# Side-chain replacements in a minibinder against a DUF1573 protein

An arginine on one strand of the target, a DUF1573 domain-containing protein from Prevotella ruminicola, meets two aromatic rings and a glutamate of the starting 76-residue helical minibinder. The site also includes other basic residues and a hydrophobic helix.

Target sequence: MKKFLFIMMAIFAFGLQNASAQDAPLKIITNHPDFQIKIKRCAASGKTVILDLILNNLGVNDIEDIEVQGSKSEVYDNEGNIYQGDNIKVKVANRPNYNWTTETFNIPTGVPMRLSISIEGVPQAAESIARLKLIVLCDKWGLNGDKPVRFMNIPITRN

Starting binder: SEKAKLLNAIFEFLYDAYEVLYKEIYRAGNKEMADKLDKMVNKYEKKLEENPEEAEEIFEEFLKELEEFIDEYESQ

The two are predicted to dock like this:
């Protein structure tokens, strides 16, 4: 029975139609069904891009002991440049400083959490983040480890 | 460019396949098949990243492996 493959091919054909409409769609694929991420802002100042995110817990239990590893994450811009390592730092909630990784934190059900990602060295020619693989660890999810949260096609606002 | 748009669409499909299948398999409690799917997606993601000029060929390989995976999962 190949229902899933047929459905996937239909999605692919639909995606190709929309790609010809000029704008590639923003996508956010999290590594757990209860874990939702929304983009609040993605803006550049000079060569620094700040990506502001809202993390939500859609489940009935708290998400416990989550950790975001900025320096192990990867960013690809629309010009083909790759950013990783020391160029990517993260900050959770109201913490004052960006670091290569967050301390562990919890996300209570129904309480939005802020996460900010700093990406250094991004030239003005880059108009979007084509792909971001954000390393989000949560041992209690079973299949954690190196499984990234995946973003596609995040526009960069430049003023 | 046409090549950049095609590569982007292939990544979109790869990630859509993952999201749709993984959520179903994970919620069914089939950890073995969920892990197998995750490893397949990681493999093809890496191949596309390292060899973007071969994207069409890599995509054909992925579709064949995905079909085999779906057959295995449906046979359980």
């Amino acid at each position: 029975m190949k229902k899933f493959l047929f459905i996937m091919m239909a999605i692919f054909a639909f995606g190709l139609q929309n790609a010809s409409a000029q704008d590639a769609p923003l996508k956010i694929i999290t590594n757990h069904p209860d874990f939702q991420i929304k983009i609040k802002r993605c803006a550049a100042s000079g060569k620094t891009v700040i990506l502001d995110l809202i993390l939500n817990n859609l489940g009935v239990n708290d998400i416990e002991d989550i950790e975001v590893q900025g320096s192990k994450s990867e960013v690809y811009d629309n010009e083909g440049n790759i950013y990783q390592g020391d160029n990517i730092k993260v900050k959770v909630a109201n913490r004052p400083n960006y670091n290569w990784t967050t301390e562990t934190f919890n996300i209570p059900t129904g309480v939005p959490m802020r996460l900010s990602i700093s990406i250094e060295g991004v030239p003005q020619a880059a108009e979007s983040i084509a792909r971001l693989k954000l390393i989000v660890l949560c041992d209690k999810w079973g299949l954690n480890g190196d499984k990234p949260v995946r973003f596609m096609n995040i526009p960069i606002t430049r003023n | 460019s046409e090549k950049a748009k095609l590569l982007n669409a292939i990544f979109e499909f790869l990630y859509d396949a993952y999201e749709v299948l993984y959520k179903e398999i994970y919620r069914a409690g089939n950890k073995e098949m969920a892990d197998k799917l995750d490893k397949m997606v990681n493999k093809y993601e890496k191949k596309l990243e390292e060899n973007p000029e071969e994207a069409e060929e890599i995509f054909e390989e992925f579709l064949k492996e995905l079909e085999e995976f779906i057959d295995e999962y449906e046979s359980q």

All structures and binding changes here come from computation, with no laboratory measurement. Replaced residues always belong to the binder, and the residues they touch to the target.

## 1. Positions 38 and 49

The replacements are aspartate 38 to tyrosine and glutamate 49 to tryptophan. Asp38 grazes Lys147, while Glu49, near the like-charged Glu74, hydrogen-bonds to Tyr76 and forms salt bridges with Arg131 and Lys133. As modeled, the pair appears to impair binding severely. No reliable pose emerges, possibly because tryptophan cannot keep those bridges.

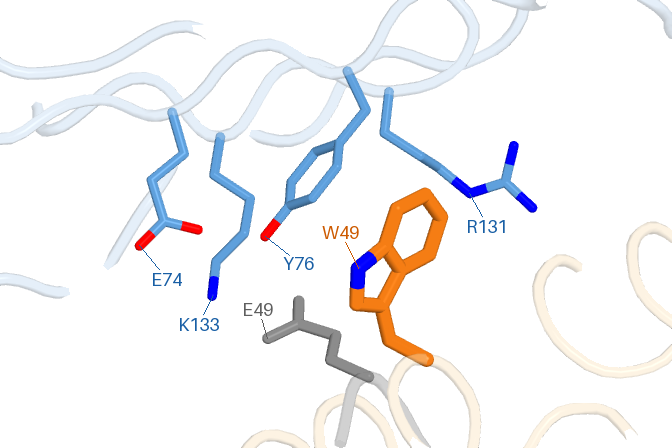
Glutamate 49 (gray) to tryptophan (orange), with target Glu74, Tyr76, Arg131 and Lys133 in blue. Only one of the repeated predictions is pictured each time, with dashes for its possible hydrogen bonds; the discussion ignores those that don't recur across predictions.

## 2. Positions 11 and 15

Phenylalanine 11 to leucine and tyrosine 15 to tryptophan alter two rings lying against Arg131 and Met152. Predicted binding is much lower, with no dependable placement. Losing Tyr15's hydrogen bond to Arg131 may contribute.

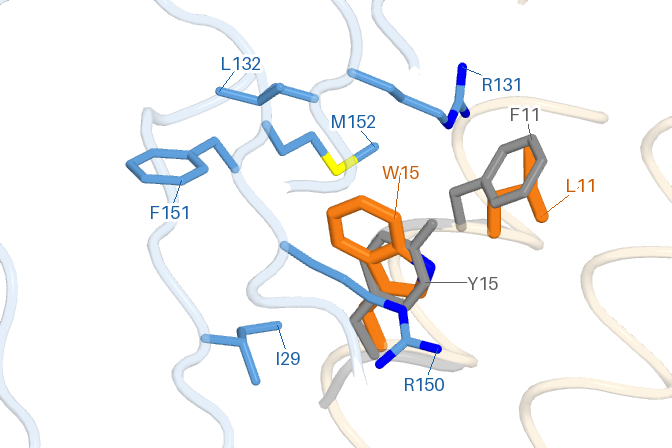
Phenylalanine 11 to leucine and tyrosine 15 to tryptophan, with target Arg131 and Met152.

## 3. Positions 8, 11, 24 and 70

This design combines asparagine 8 to methionine, phenylalanine 11 to glutamate, glutamate 24 to valine and isoleucine 70 to tyrosine. Asn8 hydrogen-bonds to Asn153, Phe11 touches Met152, and the others touch Phe4. The modeled interface is plausibly far less stable. Its geometry is uncertain, and no single cause can be assigned.

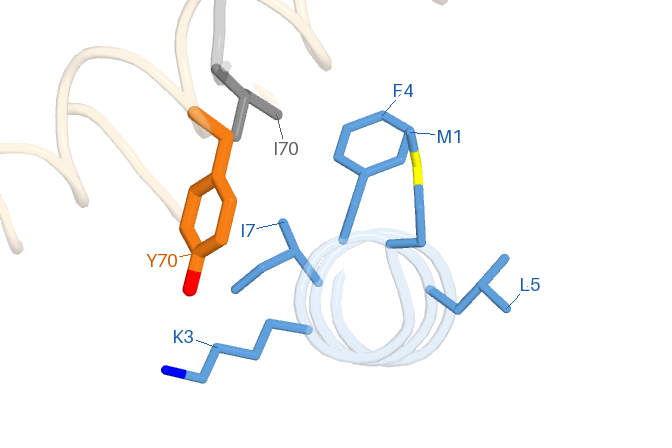
Isoleucine 70 to tyrosine, with target Met1, Phe4 and Leu5.

## 4. Positions 8, 20, 41 and 42

Asparagine 8, valine 20 and valine 41 each change to tryptophan, and asparagine 42 to aspartate. The asparagines hydrogen-bond to Asn153 and Arg150, Val20 touches Met8, and Val41 skims Arg150. In the prediction, the variant probably binds far worse. It has no clear pose; three bulky rings may crowd the interface.

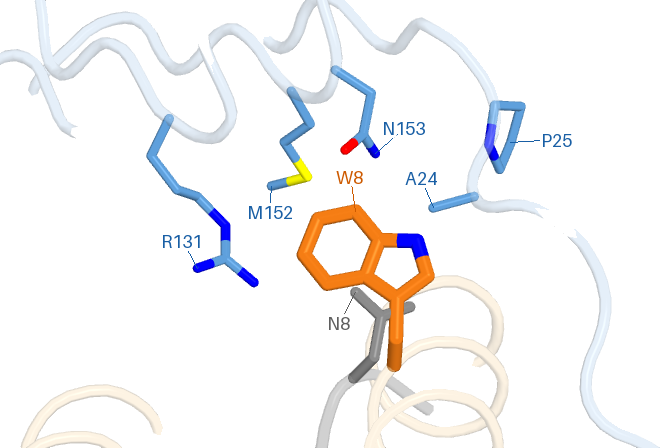
Asparagine 8 to tryptophan, with target Met152 and Asn153.

## 5. Positions 22 and 45

Tyrosine 22 to glutamine accompanies glutamate 45 to tryptophan. Tyr22 contacts Leu143 and Lys147, and Glu45 forms salt bridges with Lys133 and Arg150. The modeled pair appears to impair binding greatly. Placement is uncertain, perhaps because that charge pairing is gone.

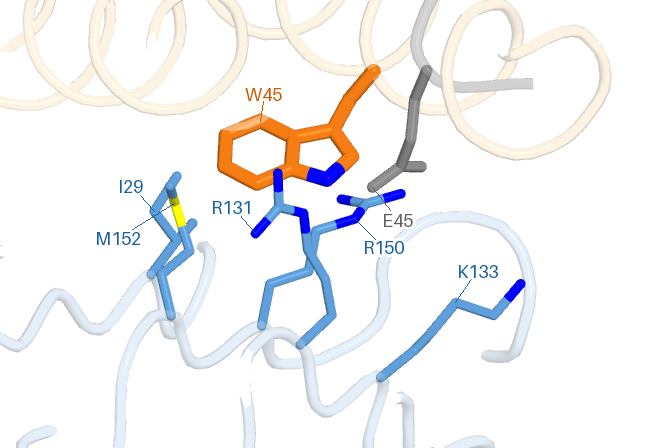
Glutamate 45 to tryptophan, with target Lys133 and Arg150.

## 6. Positions 19, 24, 45 and 66

The replacements are glutamate 19 to alanine, glutamate 24 to glutamine, glutamate 45 to asparagine and leucine 66 to glutamine. The glutamates touch Ile29, Phe4 and the Lys133–Arg150 pair, respectively; Leu66 has no steady partner. Computed binding is far lower, without a reliable pose. Removing three acids may suit this basic site poorly.

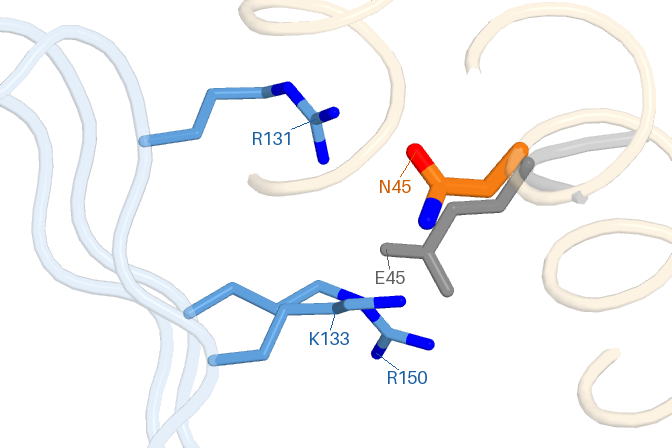
Glutamate 45 to asparagine, overlaid on the earlier pose, with target Lys133 and Arg150.

## 7. Positions 11, 12, 16 and 67

Phenylalanine 11 and glutamate 12 change to aspartate, aspartate 16 to arginine and glutamate 67 to lysine. The first two touch Met152, Asp16 pairs with Lys27, and Glu67 grazes Lys2. The predicted interface is plausibly much less stable. Contacts are unresolved, but the new positive charges may repel those lysines.

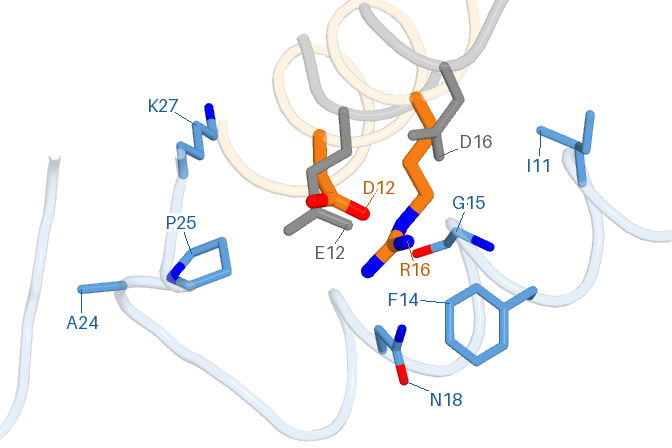
Glutamate 12 to aspartate and aspartate 16 to arginine, with target Pro25 and Lys27.

## 8. Positions 5, 9, 19 and 20

This design takes lysine 5 to glutamate, alanine 9 to leucine, glutamate 19 to aspartate and valine 20 to tyrosine. The old residues meet Ala19 (lightly), Leu16, Ile29 and Met8, respectively. The variant is predicted to bind better and, with all four replacements, succeeds the start as the best design so far.

Leu9 spans Phe12, Gly15 and Leu16, Tyr20 rests on Phe4, Glu5 touches Ala19, and Asp19 retains Ile29. Fuller coverage of the target's hydrophobic helix may explain the shared gain.

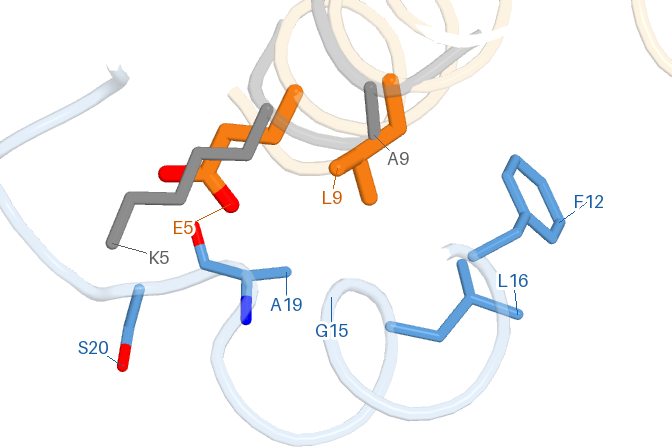
Alanine 9 to leucine and lysine 5 to glutamate, with target Phe12, Leu16 and Ala19.

## 9. Positions 11 and 67

Phenylalanine 11 to leucine alters a contact with Arg131 and Met152, and glutamate 67 to isoleucine a marginal one with Lys2 and Leu5. As modeled, the pair appears to impair binding. Ile67 settles against Leu5, but Leu11 loses Met152, suggesting that the ring's reach matters.

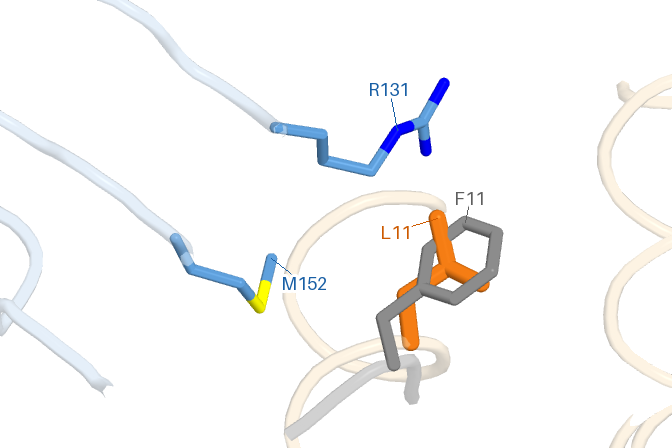
Phenylalanine 11 to leucine, with target Arg131 and Met152.

## 10. Positions 26 and 45

Tyrosine 26 to valine removes a ring from His32 and Pro33, and glutamate 45 to glutamine neutralizes the partner of Lys133 and Arg150. Predicted binding is much lower, with no settled pose. Glutamine preserves size, which points to charge, although the lost ring could also be responsible.

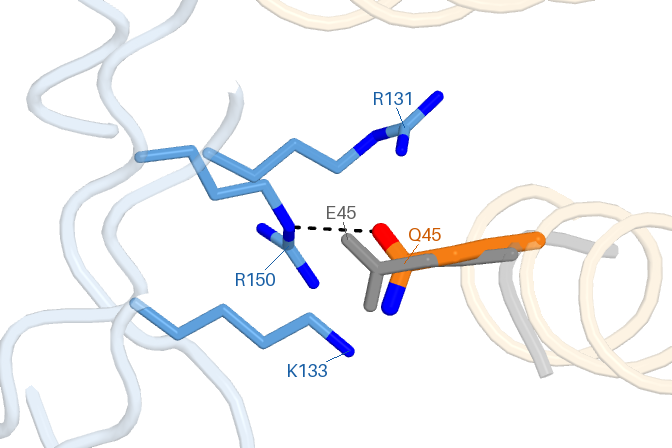
Glutamate 45 to glutamine, with target Lys133 and Arg150.

## 11. Positions 5, 45, 49 and 73

The replacements are glutamate 5 to isoleucine, glutamate 45 to tyrosine, glutamate 49 to glutamine and tyrosine 73 to phenylalanine. Glu5 touches Ala19, Tyr73 touches Met1, and the other two together bridge Arg131, Lys133 and Arg150. The computed interface is plausibly far less stable. Its arrangement is uncertain, perhaps because that basic cluster loses two acidic partners.

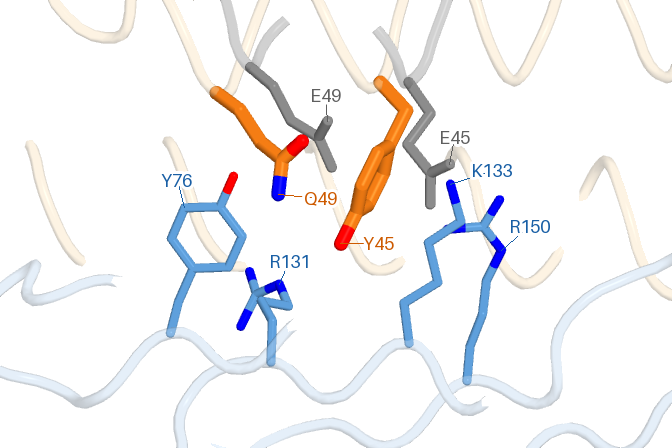
Glutamate 45 to tyrosine and glutamate 49 to glutamine, with target Arg131, Lys133 and Arg150.

## 12. Positions 5, 11, 17 and 27

Glutamate 5 changes to isoleucine, phenylalanine 11 to glutamate, and alanine 17 and arginine 27 to methionine. They touch Ala19, Met152, Met8 and Pro33, respectively. The modeled variant probably binds far worse. No trustworthy pose results; glutamate may again be a poor substitute for Phe11's ring.

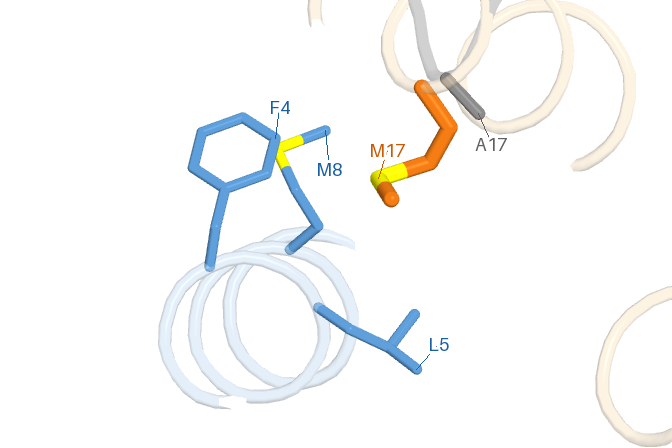
Alanine 17 to methionine, with target Phe4, Leu5 and Met8.

## 13. Positions 9 and 45

Leucine 9 to valine shortens a side chain on Phe12, Gly15 and Leu16, while glutamate 45 to leucine removes the acid facing Lys133 and Arg150. The modeled pair appears to impair binding sharply. Val9 loses Gly15, Leu45 merely rests on Arg150, and binder Tyr15 releases Arg131. Nonpolar contact seems unable to replace the salt bridges.

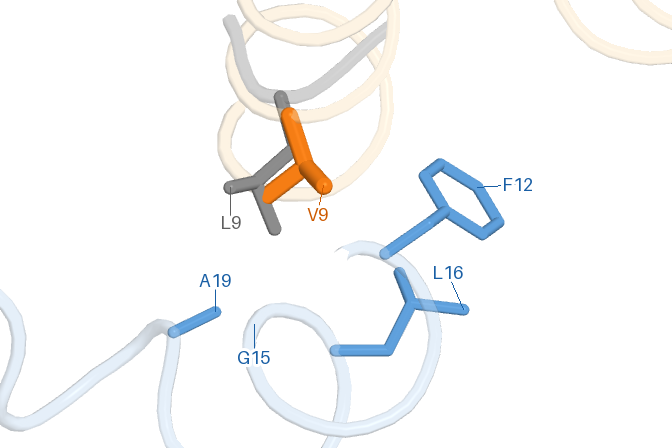
Leucine 9 to valine, with target Phe12, Gly15 and Leu16.

## 14. Positions 6, 22, 24 and 74

This design combines leucine 6 to tyrosine, tyrosine 22 to tryptophan, glutamate 24 to glutamine and glutamate 74 to arginine. Leu6 and Glu24 only brush the target, Tyr22 touches Leu143, and Glu74 hydrogen-bonds to Met1's backbone. Predicted binding is lower. The binder shifts, Trp22 meets Asn31, and the other three lack steady contacts, which may account for the decline.

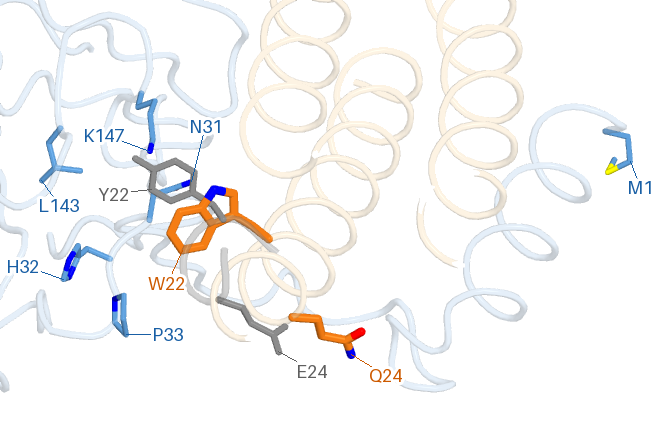
Tyrosine 22 to tryptophan and glutamate 24 to glutamine, with target Met1, Asn31 and Leu143.

## 15. Positions 10 and 16

Isoleucine 10 to phenylalanine accompanies aspartate 16 to glutamate. Ile10 touches Phe12, and Asp16 touches Met8 and pairs with Lys27. The predicted interface is plausibly more stable, making this the best design so far.

Phe10 keeps Phe12, Glu16 keeps the salt bridge, and binder Asn8 and Tyr18 gain hydrogen bonds to Asn153 and Asn31. Larger side chains of similar chemistry may fit better, though neither replacement is tested alone.

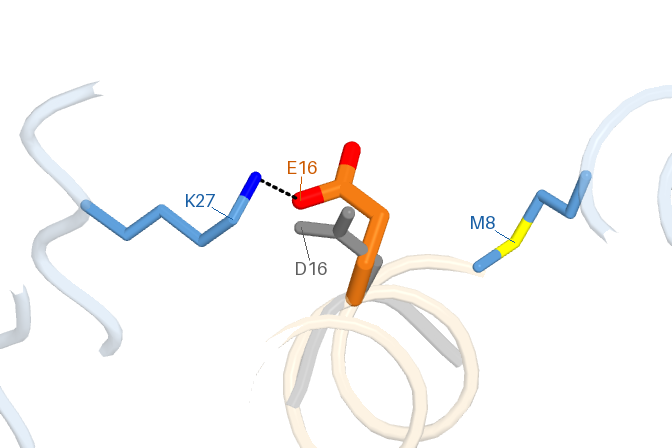
Aspartate 16 to glutamate, with target Met8 and Lys27.

## 16. Positions 12 and 42

Glutamate 12 to glutamine alters a hydrogen-bond partner of Asn153, and asparagine 42 to aspartate one of Arg150 and the Asp146 backbone. In the prediction, the variant probably binds worse. Gln12 reaches Pro25 and Asp42 forms a salt bridge with Arg150, but the lost bonds to Asn153 and Asp146 may outweigh these gains.

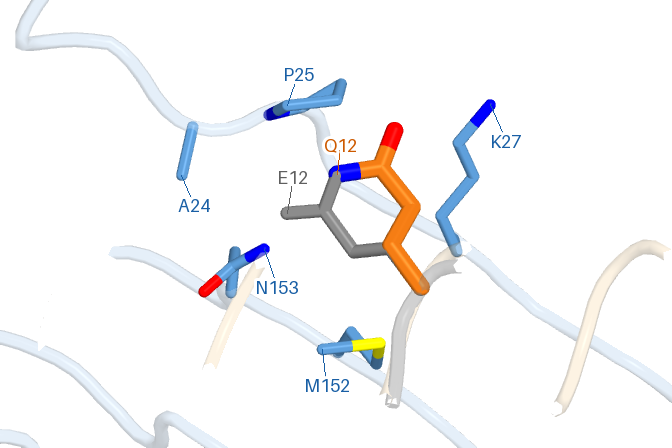
Glutamate 12 to glutamine, with target Pro25, Lys27 and Asn153.

## 17. Positions 13, 24, 45 and 59

The replacements are phenylalanine 13 to tyrosine, glutamate 24 to lysine, glutamate 45 to asparagine and phenylalanine 59 to isoleucine. Both rings touch Phe12, Glu24 touches Met1, and Glu45 bridges Lys133 and Arg150. As modeled, the set appears to impair binding severely. No reliable pose remains, possibly reflecting lost salt bridges and disturbed hydrophobic packing.

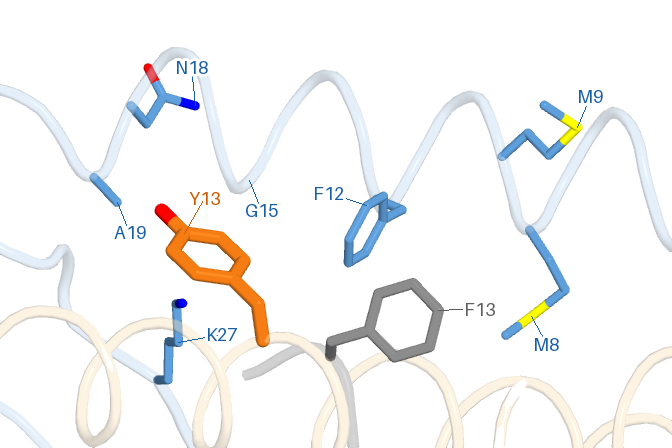
Phenylalanine 13 to tyrosine, with target Met8, Met9 and Phe12.

## What the predictions favor

Design 15, which also carries the replacements of design 8, is the best overall. It has a confidently modeled interface and is predicted to bind far better than the start.

Final binder: SEKAELLNLFFEFLYEAYDYLYKEIYRAGNKEMADKLDKMVNKYEKKLEENPEEAEEIFEEFLKELEEFIDEYESQ

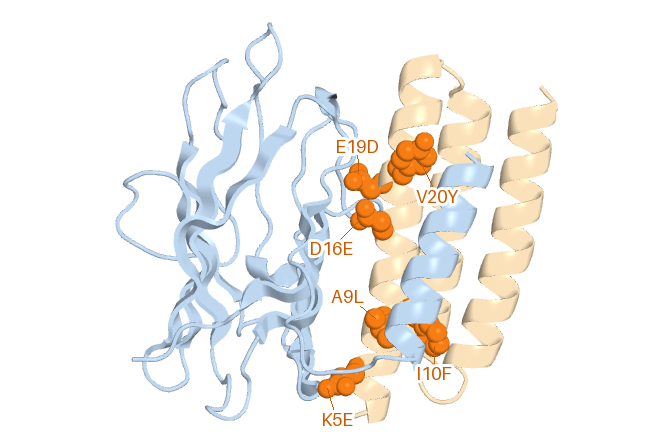
The final complex, with the target pale blue, the binder pale orange and replaced side chains as orange spheres.

The predictions favor acids opposite the target's basic strands: binder Glu45 and Glu49 against Arg131, Lys133 and Arg150, and Glu16 against Lys27. Binder Phe11 and Tyr15 supply rings over Arg131 and Met152, flanked by hydrogen bonds from Asn8, Glu12 and Asn42. The target's helix favors sizable hydrophobic partners, here Leu9, Phe10, Phe13, Tyr20 and Phe59.

Because replacements always come in groups, these preferences remain inferences. The predictions most consistently argue against removing the charge at binder position 45 or the ring at position 11.